# Mutating a minibinder against an Escherichia albertii DUF4431 protein

The target is the DUF4431 domain-containing protein from Escherichia albertii.

Target sequence: MAASPGEGYWNGSLHHDPLFSTTLAKVALQREQRCAREGDTLSVTGLLHQKGEGKSAYWIITPDKPLFCVRDVDTRGRNWNRQLQLVLTADERSALRYLLDKSVVVGGDLFLALGDMHHTPLLLDNIFILT

Starting minibinder: SREERKARIFIEHAEIIKERRKRGEPPEVSAVRVGGVPVLSADASTEDLIEFLRSLGFSPEQIEELIALIEQ

Predicted structure:
Amino acid sequence: MAASPGEGYWNGSLHHDPLFSTTLAKVALQREQRCAREGDTLSVTGLLHQKGEGKSAYWIITPDKPLFCVRDVDTRGRNWNRQLQLVLTADERSALRYLLDKSVVVGGDLFLALGDMHHTPLLLDNIFILT
Amino acid sequence: SREERKARIFIEHAEIIKERRKRGEPPEVSAVRVGGVPVLSADASTEDLIEFLRSLGFSPEQIEELIALIEQ
């Protein structure tokens, strides 16, 4: 038990703050309701597509359920949340080609477009995939 | 933390994972890492599932908790 005690803990059998309340499963089941922001690890379910060819190729996911709100992105433009570019190397794209045009769950770290190589307003980095 | 966020993603999609495992939708590649990208296939074995969660950075204890939630 490592948390600061409160009067509830002192009186109750029940509010004890032992490490058991911080197990990964319990914390992960707690829901957080807020707009997404740069740096969040999140997931998107949708269709995987390649855009372009060769060295200019990049991959996107088209979400079944686009994000409703993201901080610091201009949501007035069309399609601001309809496609997310995935940061992948050429070798990774080559190895993952069997997933193109399939519905997958892609997890990753959200970030906002900064430069010429960023083709969508929202991108995911540090990708992992659940099929 | 990132680990907590990854755990939420995994748990939120647990029913999808379970359903796909029951249907046996095969990937053309069954490896846990595909070109360095962690990938969990629909027909992954329990060993593959453990290795996938390891690749996401979970400890053995956390992996046991997450697997138990999926298999309940």
């Amino acid at each position: 038990m490592a948390a600061s005690p409160g009067e509830g803990y002192w009186n109750g059998s029940l509010h004890h703050d032992p490490l058991f309340s911080t197990t990964l499963a319990k914390v992960a089941l707690q829901r957080e309701q807020r707009c997404a922001r740069e740096g969040d690890t999140l997931s998107v379910t949708g269709l995987l597509h390649q855009k372009g060819e060769g060295k200019s190729a990049y991959w996107i996911i088209t979400p079944d359920k686009p994000l409703f709100c993201v901080r610091d992105v201009d949501t007035r433009g069309r399609n601001w949340n309809r496609q997310l570019q995935l940061v992948l190397t050429a070798d990774e794209r080559s190895a993952l080609r069997y997933l193109l045009d399939k519905s997958v769950v892609v997890g990753g770290d959200l970030f906002l477009a900064l430069g010429d190589m960023h083709h969508t307003p929202l991108l995911l980095d540090n990708i992992f995939i659940l099929t | 933390s990132r680990e907590e966020r990854k755990a939420r993603i995994f748990i939120e999609h647990a029913e999808i994972i379970k359903e796909r495992r029951k249907r046996g939708e095969p990937p053309e590649v069954s490896a846990v890492r595909v070109g360095g990208v962690p990938v969990l296939s629909a027909d992954a074995s329990t060993e593959d599932l453990i290795e996938f969660l390891r690749s996401l950075g979970f400890s053995p204890e956390q992996i046991e908790e997450l697997i138990a939630l999926i298999e309940q």

All structures and binding effects described here are computed predictions, and none has been measured.

## 1. Position 26

The first candidate has alanine in place of the binder's Pro26, and it scores level with the starting design, which remains the reference. Neither side chain makes a lasting contact with the target from this loop. The binder's Arg5 gains some packing against target Asp40, to no evident benefit.

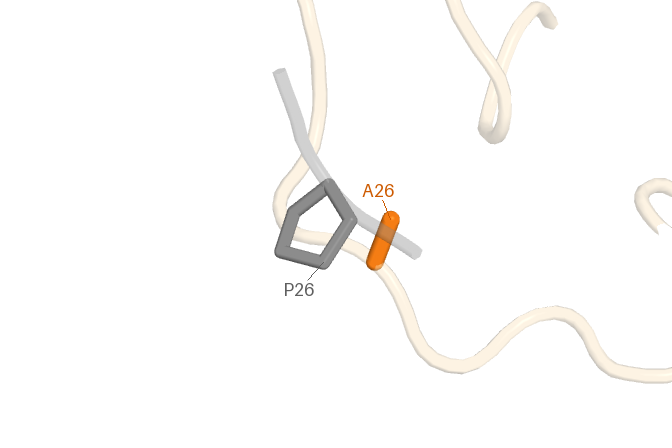
Alanine in place of Pro26, with no target residue near enough to draw; close-ups show old side chains in gray, new ones in orange and target residues in blue. In every panel, a dashed line is a polar contact in that particular model; the text counts only contacts that most of the models share.

## 2. Positions 17 and 69

With valine in place of both Ile17 and Leu69, the candidate again ties with the reference and is set aside. Position 17, in the first helix, has no consistent target contact before or after. Val69, in the third helix, only grazes target Ala25. The binder's Arg5 adds a salt bridge to target Glu32 and packs against target Asp40, without a net gain.

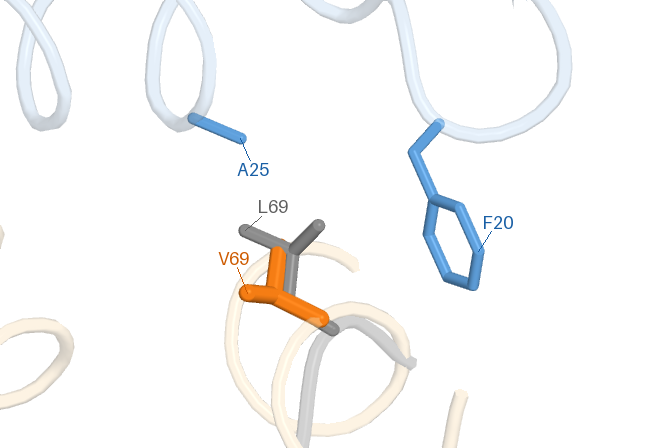
Valine in place of Leu69, with target Phe20 and Ala25.

## 3. Position 40

Arginine in place of Leu40 scores far below the reference, and no reliable complex is predicted. Leu40 sits in the binder's strand, where its backbone hydrogen-bonds to target Ile129 and Thr131 while its side chain rests on target Leu130. Arginine could in principle make the same backbone bonds, so the likely problem is a charged group on a hydrophobic surface.

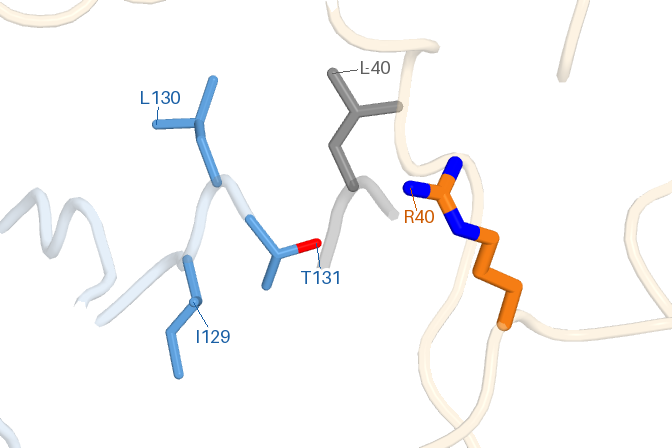
Arginine in place of Leu40, with target Ile129, Leu130 and Thr131.

## 4. Positions 8, 39 and 43

This candidate combines glutamate in place of Arg8, isoleucine in place of Val39 and asparagine in place of Asp43. It scores above the reference and replaces it, so all three mutations carry forward.

In the strand, Val39 packs against target Ile129, and the longer isoleucine also reaches target Leu96, plausibly filling that hydrophobic patch better. Glu8, in the first helix, gives up the arginine's packing on target Ala28, its hydrogen bond to the backbone of target Gln30 and its salt bridge to target Glu32. Loop position 43 stays clear of the target. Meanwhile, the binder's Arg5 gains a hydrogen bond to the backbone of target Thr41, losing both a salt bridge to target Asp40 and a repulsive approach to target Arg34. The gain cannot be assigned to any one mutation.

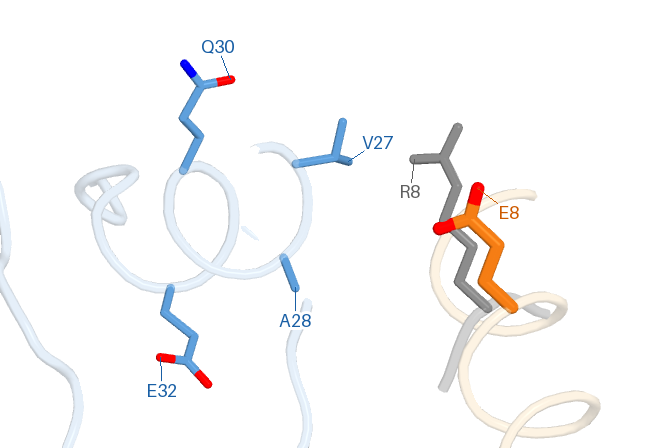
Glutamate in place of Arg8, with target Val27, Ala28, Gln30 and Glu32.

## 5. Positions 5, 28 and 37

Isoleucine in place of Arg5, asparagine in place of Glu28 and glutamine in place of Val37 together score far below the reference, leaving the binding mode uncertain. Val37, just before the binder's strand, nestles among target Glu92, Leu96, Ile127 and Ile129, a mostly nonpolar pocket that probably suits an amide poorly. Isoleucine also cannot make Arg5's side-chain hydrogen bond to target Thr41. Glu28 only brushes target Tyr98 and is the least likely cause.

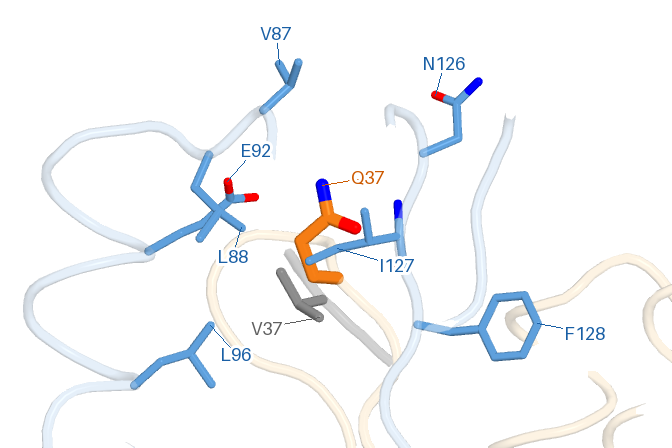
Glutamine in place of Val37, with target residues including Leu88, Glu92, Leu96 and Ile127.

## 6. Position 37

On its own, alanine in place of Val37 scores far below the reference. It still touches target Glu92 and Ile127, and its backbone makes a hydrogen bond to that glutamate, but it no longer reaches target Leu96 or Ile129. The binder's Val34 loses contact with target Leu96 too. Being nonpolar is apparently not enough here: the side chain also needs the bulk to fill the pocket.

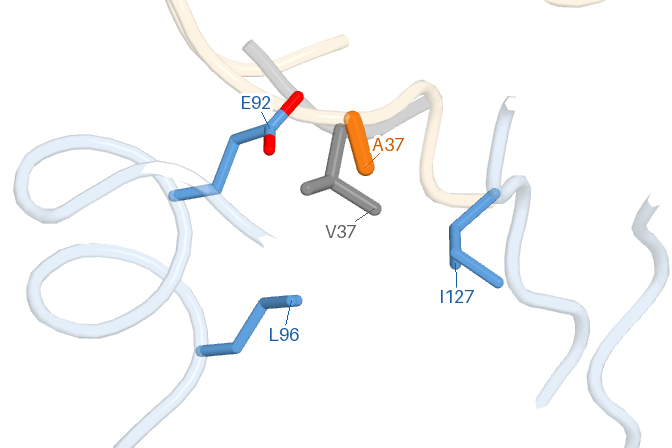
Alanine in place of Val37, with target Glu92, Leu96 and Ile127.

## 7. Position 20

The candidate with asparagine in place of Arg20 scores on a par with the reference and is not kept. From the first helix, arginine hydrogen-bonds to the backbone of target Thr131, whereas the shorter asparagine makes no regular contact. The binder's Ala42 gains a backbone-to-backbone bond with the same threonine, which may compensate.

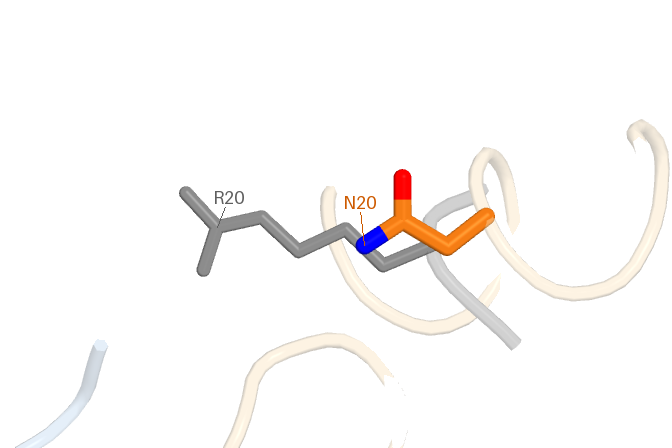
Asparagine in place of Arg20, with no target residue near enough to draw.

## 8. Positions 2 and 38

Tryptophan in place of Arg2 and methionine in place of Pro38 yield a candidate that scores far below the reference and has no dependable docked position. Tryptophan cannot reproduce the salt bridge from Arg2 to target Asp109. Pro38 lies against target Phe128 and forms a backbone hydrogen bond with target Ile129, and methionine lacks the rigid ring that may hold the strand ready to pair. Either loss could be responsible.

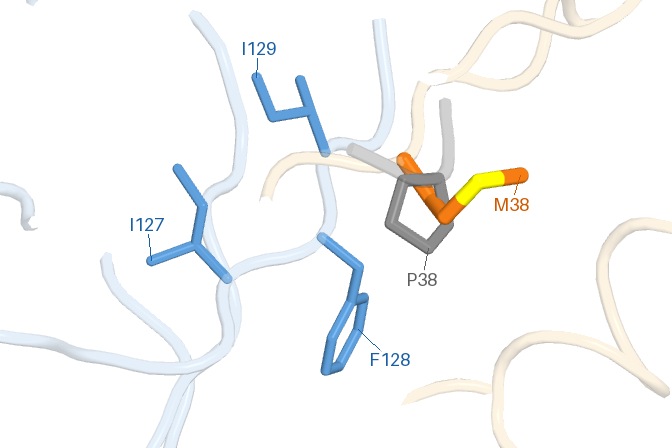
Methionine in place of Pro38, with target Ile127, Phe128 and Ile129.

## 9. Positions 6, 20 and 39

Here the mutations are leucine in place of Lys6, proline in place of Arg20 and valine in place of Ile39. The candidate scores far below the reference, with no trustworthy complex. Leucine alters the first helix's contact with target Phe128, and valine restores a residue that earlier did not reach target Leu96. Losing Arg20's hydrogen bond was tolerated in candidate 7, so any harm from proline more likely comes from distorting the helix. The three effects cannot be separated.

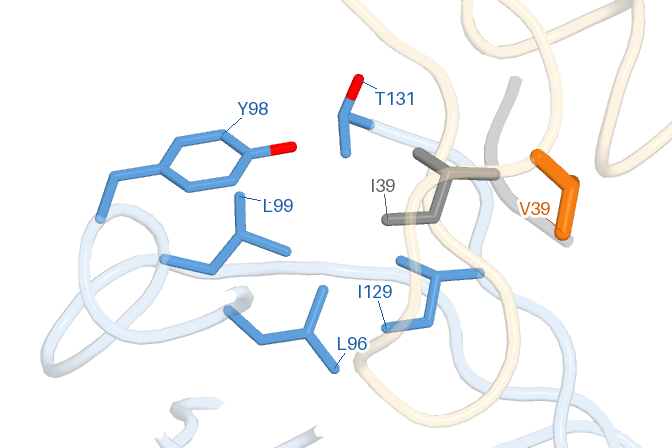
Valine in place of Ile39, with target Leu96, Tyr98, Leu99, Ile129 and Thr131.

## 10. Positions 2 and 37

Pairing tyrosine in place of Arg2 with glutamate in place of Val37 scores far below the reference, and the prediction settles on no clear binding mode. The salt bridge to target Asp109 is again impossible. Glutamate would also bring a negative charge among target Leu96, Ile127 and Ile129, beside the like-charged target Glu92. That mismatch is a plausible cause, though the tyrosine may contribute.

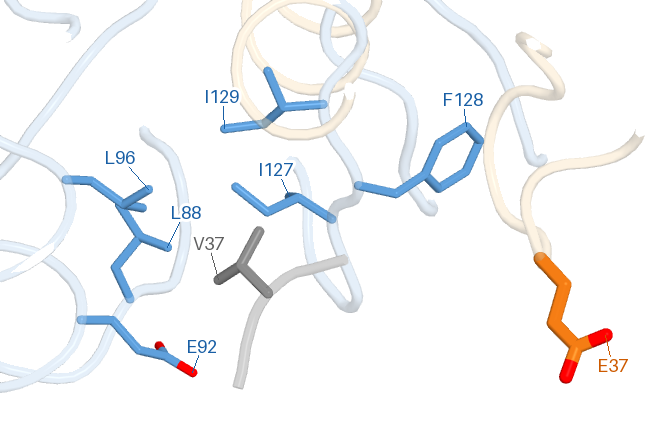
Glutamate in place of Val37, with target residues including Glu92, Leu96, Ile127 and Ile129.

## 11. Positions 13 and 38

A candidate carrying tyrosine in place of His13 and glycine in place of Pro38 scores far below the reference. Tyrosine keeps the histidine's packing on target Val105 and Leu130. Glycine keeps the backbone bond to target Ile129 but has no side chain to cover target Phe128. The binder shifts, and its Lys6 also leaves that ring, while new contacts form with target Leu24, Val27 and Glu92. Uncovering the phenylalanine and loosening the strand seem likely costs, although neither mutation is tested alone.

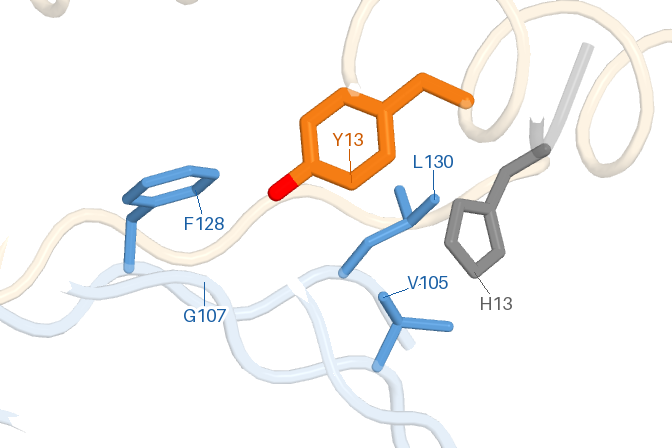
Tyrosine in place of His13, with target Val105, Gly107, Phe128 and Leu130.

## 12. Positions 9, 41 and 52

Serine in place of Ile9, alanine in place of Ser41 and histidine in place of Phe52 score far below the reference, with no well-defined complex. Ile9, in the first helix, packs against target Leu42, Ser43 and Phe128, while Phe52, in the second, covers target Phe128 and Leu130. Making both smaller and more polar probably weakens one continuous hydrophobic patch. Ser41 hardly meets target Thr131, so it is a weaker suspect.

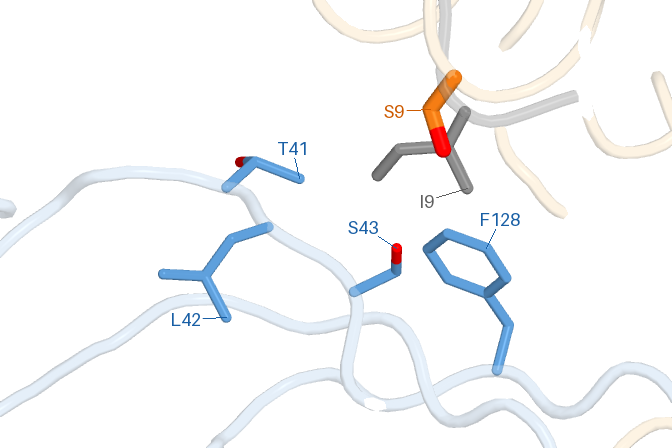
Serine in place of Ile9, with target Thr41, Leu42, Ser43 and Phe128.

## 13. Positions 6 and 11

With isoleucine in place of Lys6 and alanine in place of Ile11, both in the first helix, the candidate scores above the reference and takes over, keeping both mutations. Isoleucine packs on target Phe128 as lysine did, but offers a wholly nonpolar surface that may suit the ring better. Position 11 has no persistent target contact in either form.

The binder also repositions. Its Arg2 now packs against target Thr41 and Asp109 and hydrogen-bonds to the backbone of target Asn126, while its Arg5 loses the hydrogen bond to target Thr41. Either mutation could drive this shift.

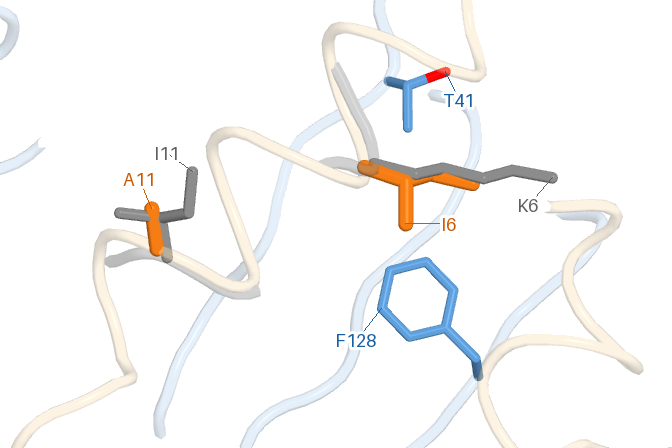
Isoleucine in place of Lys6 and alanine in place of Ile11, with target Thr41 and Phe128.

## 14. Positions 17, 42 and 68

The next candidate has glutamine in place of Ile17, valine in place of Ala42 and glycine in place of Ala68, and it scores far below the reference. Val42, in the loop after the strand, adds packing on target Thr131 and bonds with its backbone. However, Gln17 loses a faint contact with target Leu130, and as the binder moves, its His13 parts from target Ser43 and Val105 and its Arg20 loses the bond to target Thr131. Gly68 is away from the target but could destabilize the third helix. The cause remains unresolved.

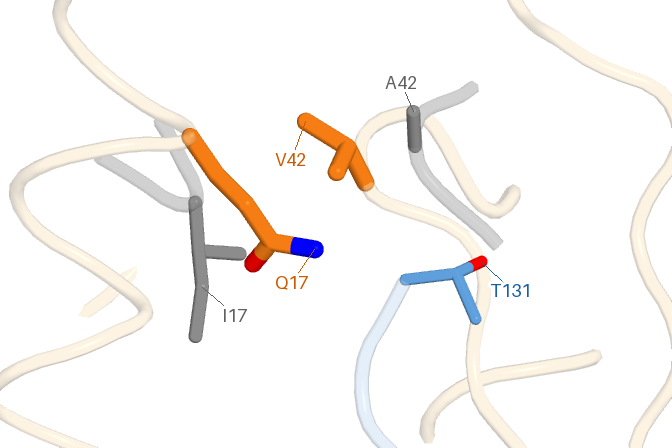
Valine in place of Ala42 and glutamine in place of Ile17, with target Thr131.

## 15. Position 41

Proline in place of Ser41 scores above the reference, and this candidate becomes the new one. Both residues make only glancing contact with target Thr131, so contacts do not explain the gain. Proline may stiffen the loop between the binder's Leu40 and Ala42, whose backbones both hydrogen-bond to that threonine.

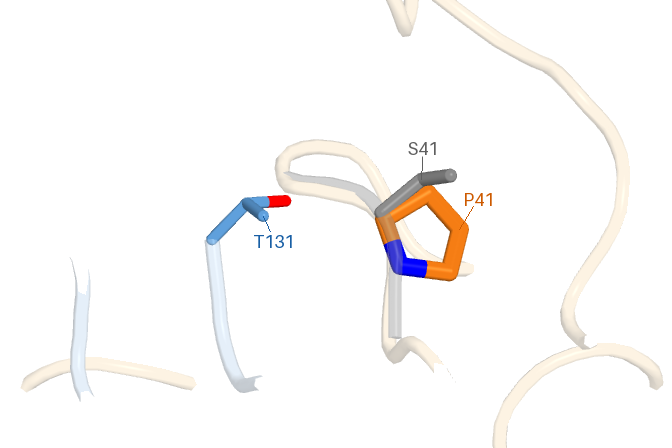
Proline in place of Ser41, with target Thr131.

## 16. Positions 2, 29 and 56

Valine in place of Arg2, threonine in place of Val29 and methionine in place of Leu56 make a candidate that scores far below the reference. The binder shifts, and Val2 retains none of the arginine's interactions with target Thr41, Asp109 and Asn126. In the loop, Thr29 loses the valine's packing on target Tyr98. Met56, in the second helix, still meets target Phe128. The lost contacts point toward positions 2 and 29 without distinguishing between them.

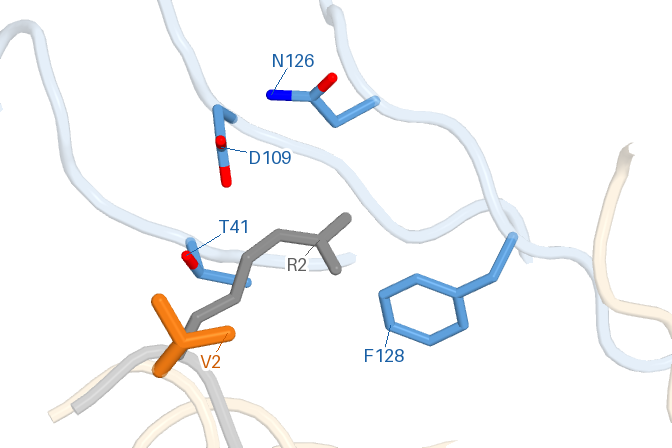
Valine in place of Arg2, with target Thr41, Asp109, Asn126 and Phe128.

## 17. Position 6

Asparagine in place of Ile6, the only mutation here, scores far below the reference and gives no credible complex. Both isoleucine and the original lysine present a stretch of hydrocarbon to target Phe128. The short, polar asparagine probably cannot, and it also favors a helix less.

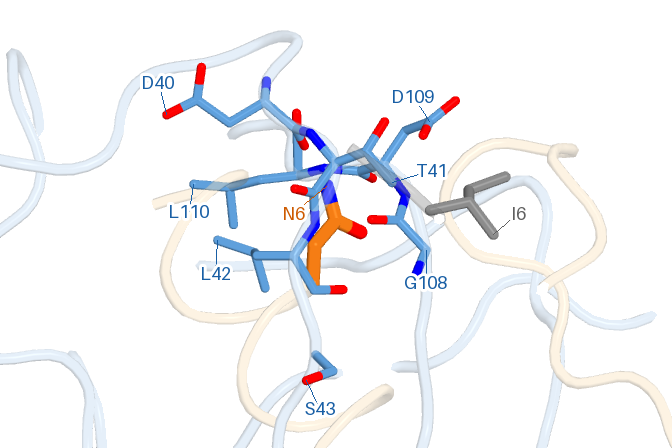
Asparagine in place of Ile6, with target residues including Thr41, Leu42, Ser43 and Asp109.

## 18. Positions 9, 40 and 52

This candidate has valine in place of Ile9, lysine in place of Leu40 and leucine in place of Phe52. It scores far below the reference, and its placement on the target is unreliable. Lysine puts a charge beside target Leu130, as arginine did in candidate 3, making it the leading suspect. Smaller side chains may also thin the packing of position 9 on target Thr41, Leu42, Ser43 and Phe128, and of position 52 on target Leu130.

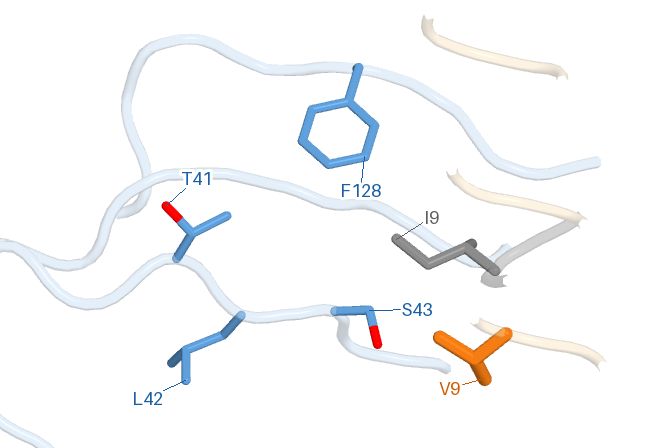
Valine in place of Ile9, with target Thr41, Leu42, Ser43 and Phe128.

## The final design

Candidate 15 is the best overall, scoring far above the starting design with a confidently predicted interface. It carries Ile6, Glu8, Ala11, Ile39, Pro41 and Asn43.

Final minibinder: SREERIAEIFAEHAEIIKERRKRGEPPEVSAVRVGGVPILPANASTEDLIEFLRSLGFSPEQIEELIALIEQ

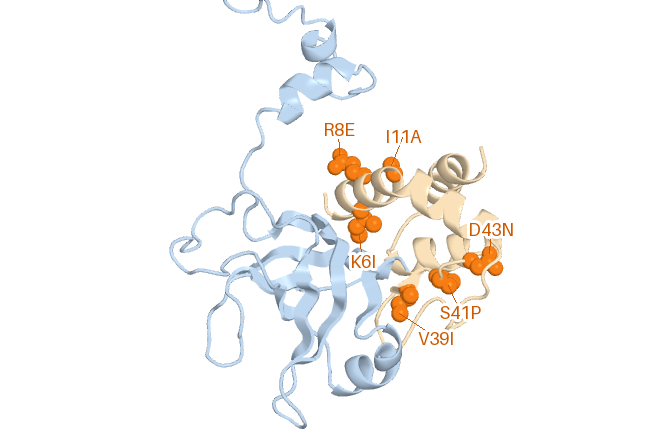
The final complex, with the target in pale blue, the binder in pale orange and side chains that differ from the start as orange spheres.

## What this target wants from a binder

The predictions favor a short binder strand, positions 38 to 40, that pairs with the backbone of target Ile129 and Thr131 and has hydrophobic packing on both sides. On one side, the binder's Val37 fills the pocket between target Glu92, Leu96, Ile127 and Ile129, supported by binder Val34 and Ile39. On the other, binder Ile6, Ile9, Pro38 and Leu56 cover target Phe128, while binder His13, Leu40 and Phe52 cover target Leu130.

Single mutations give the firmest guidance. The models prefer valine's bulk at binder position 37, leucine over a positive charge at 40, a side chain with ample hydrocarbon at 6 and proline at 41. The case for Arg2 beside target Asp109, and for Ile9, Pro38, Ile39 and Phe52, is less certain because they change only in combination. Positions 20 and 26 each tolerate a substitution.

The changes predicted to weaken binding, and so worth avoiding, are chiefly those that shrink side chains in the two hydrophobic patches or bring polar and charged groups into them. Proline or glycine introduced into a helix also calls for caution, though neither is tested alone.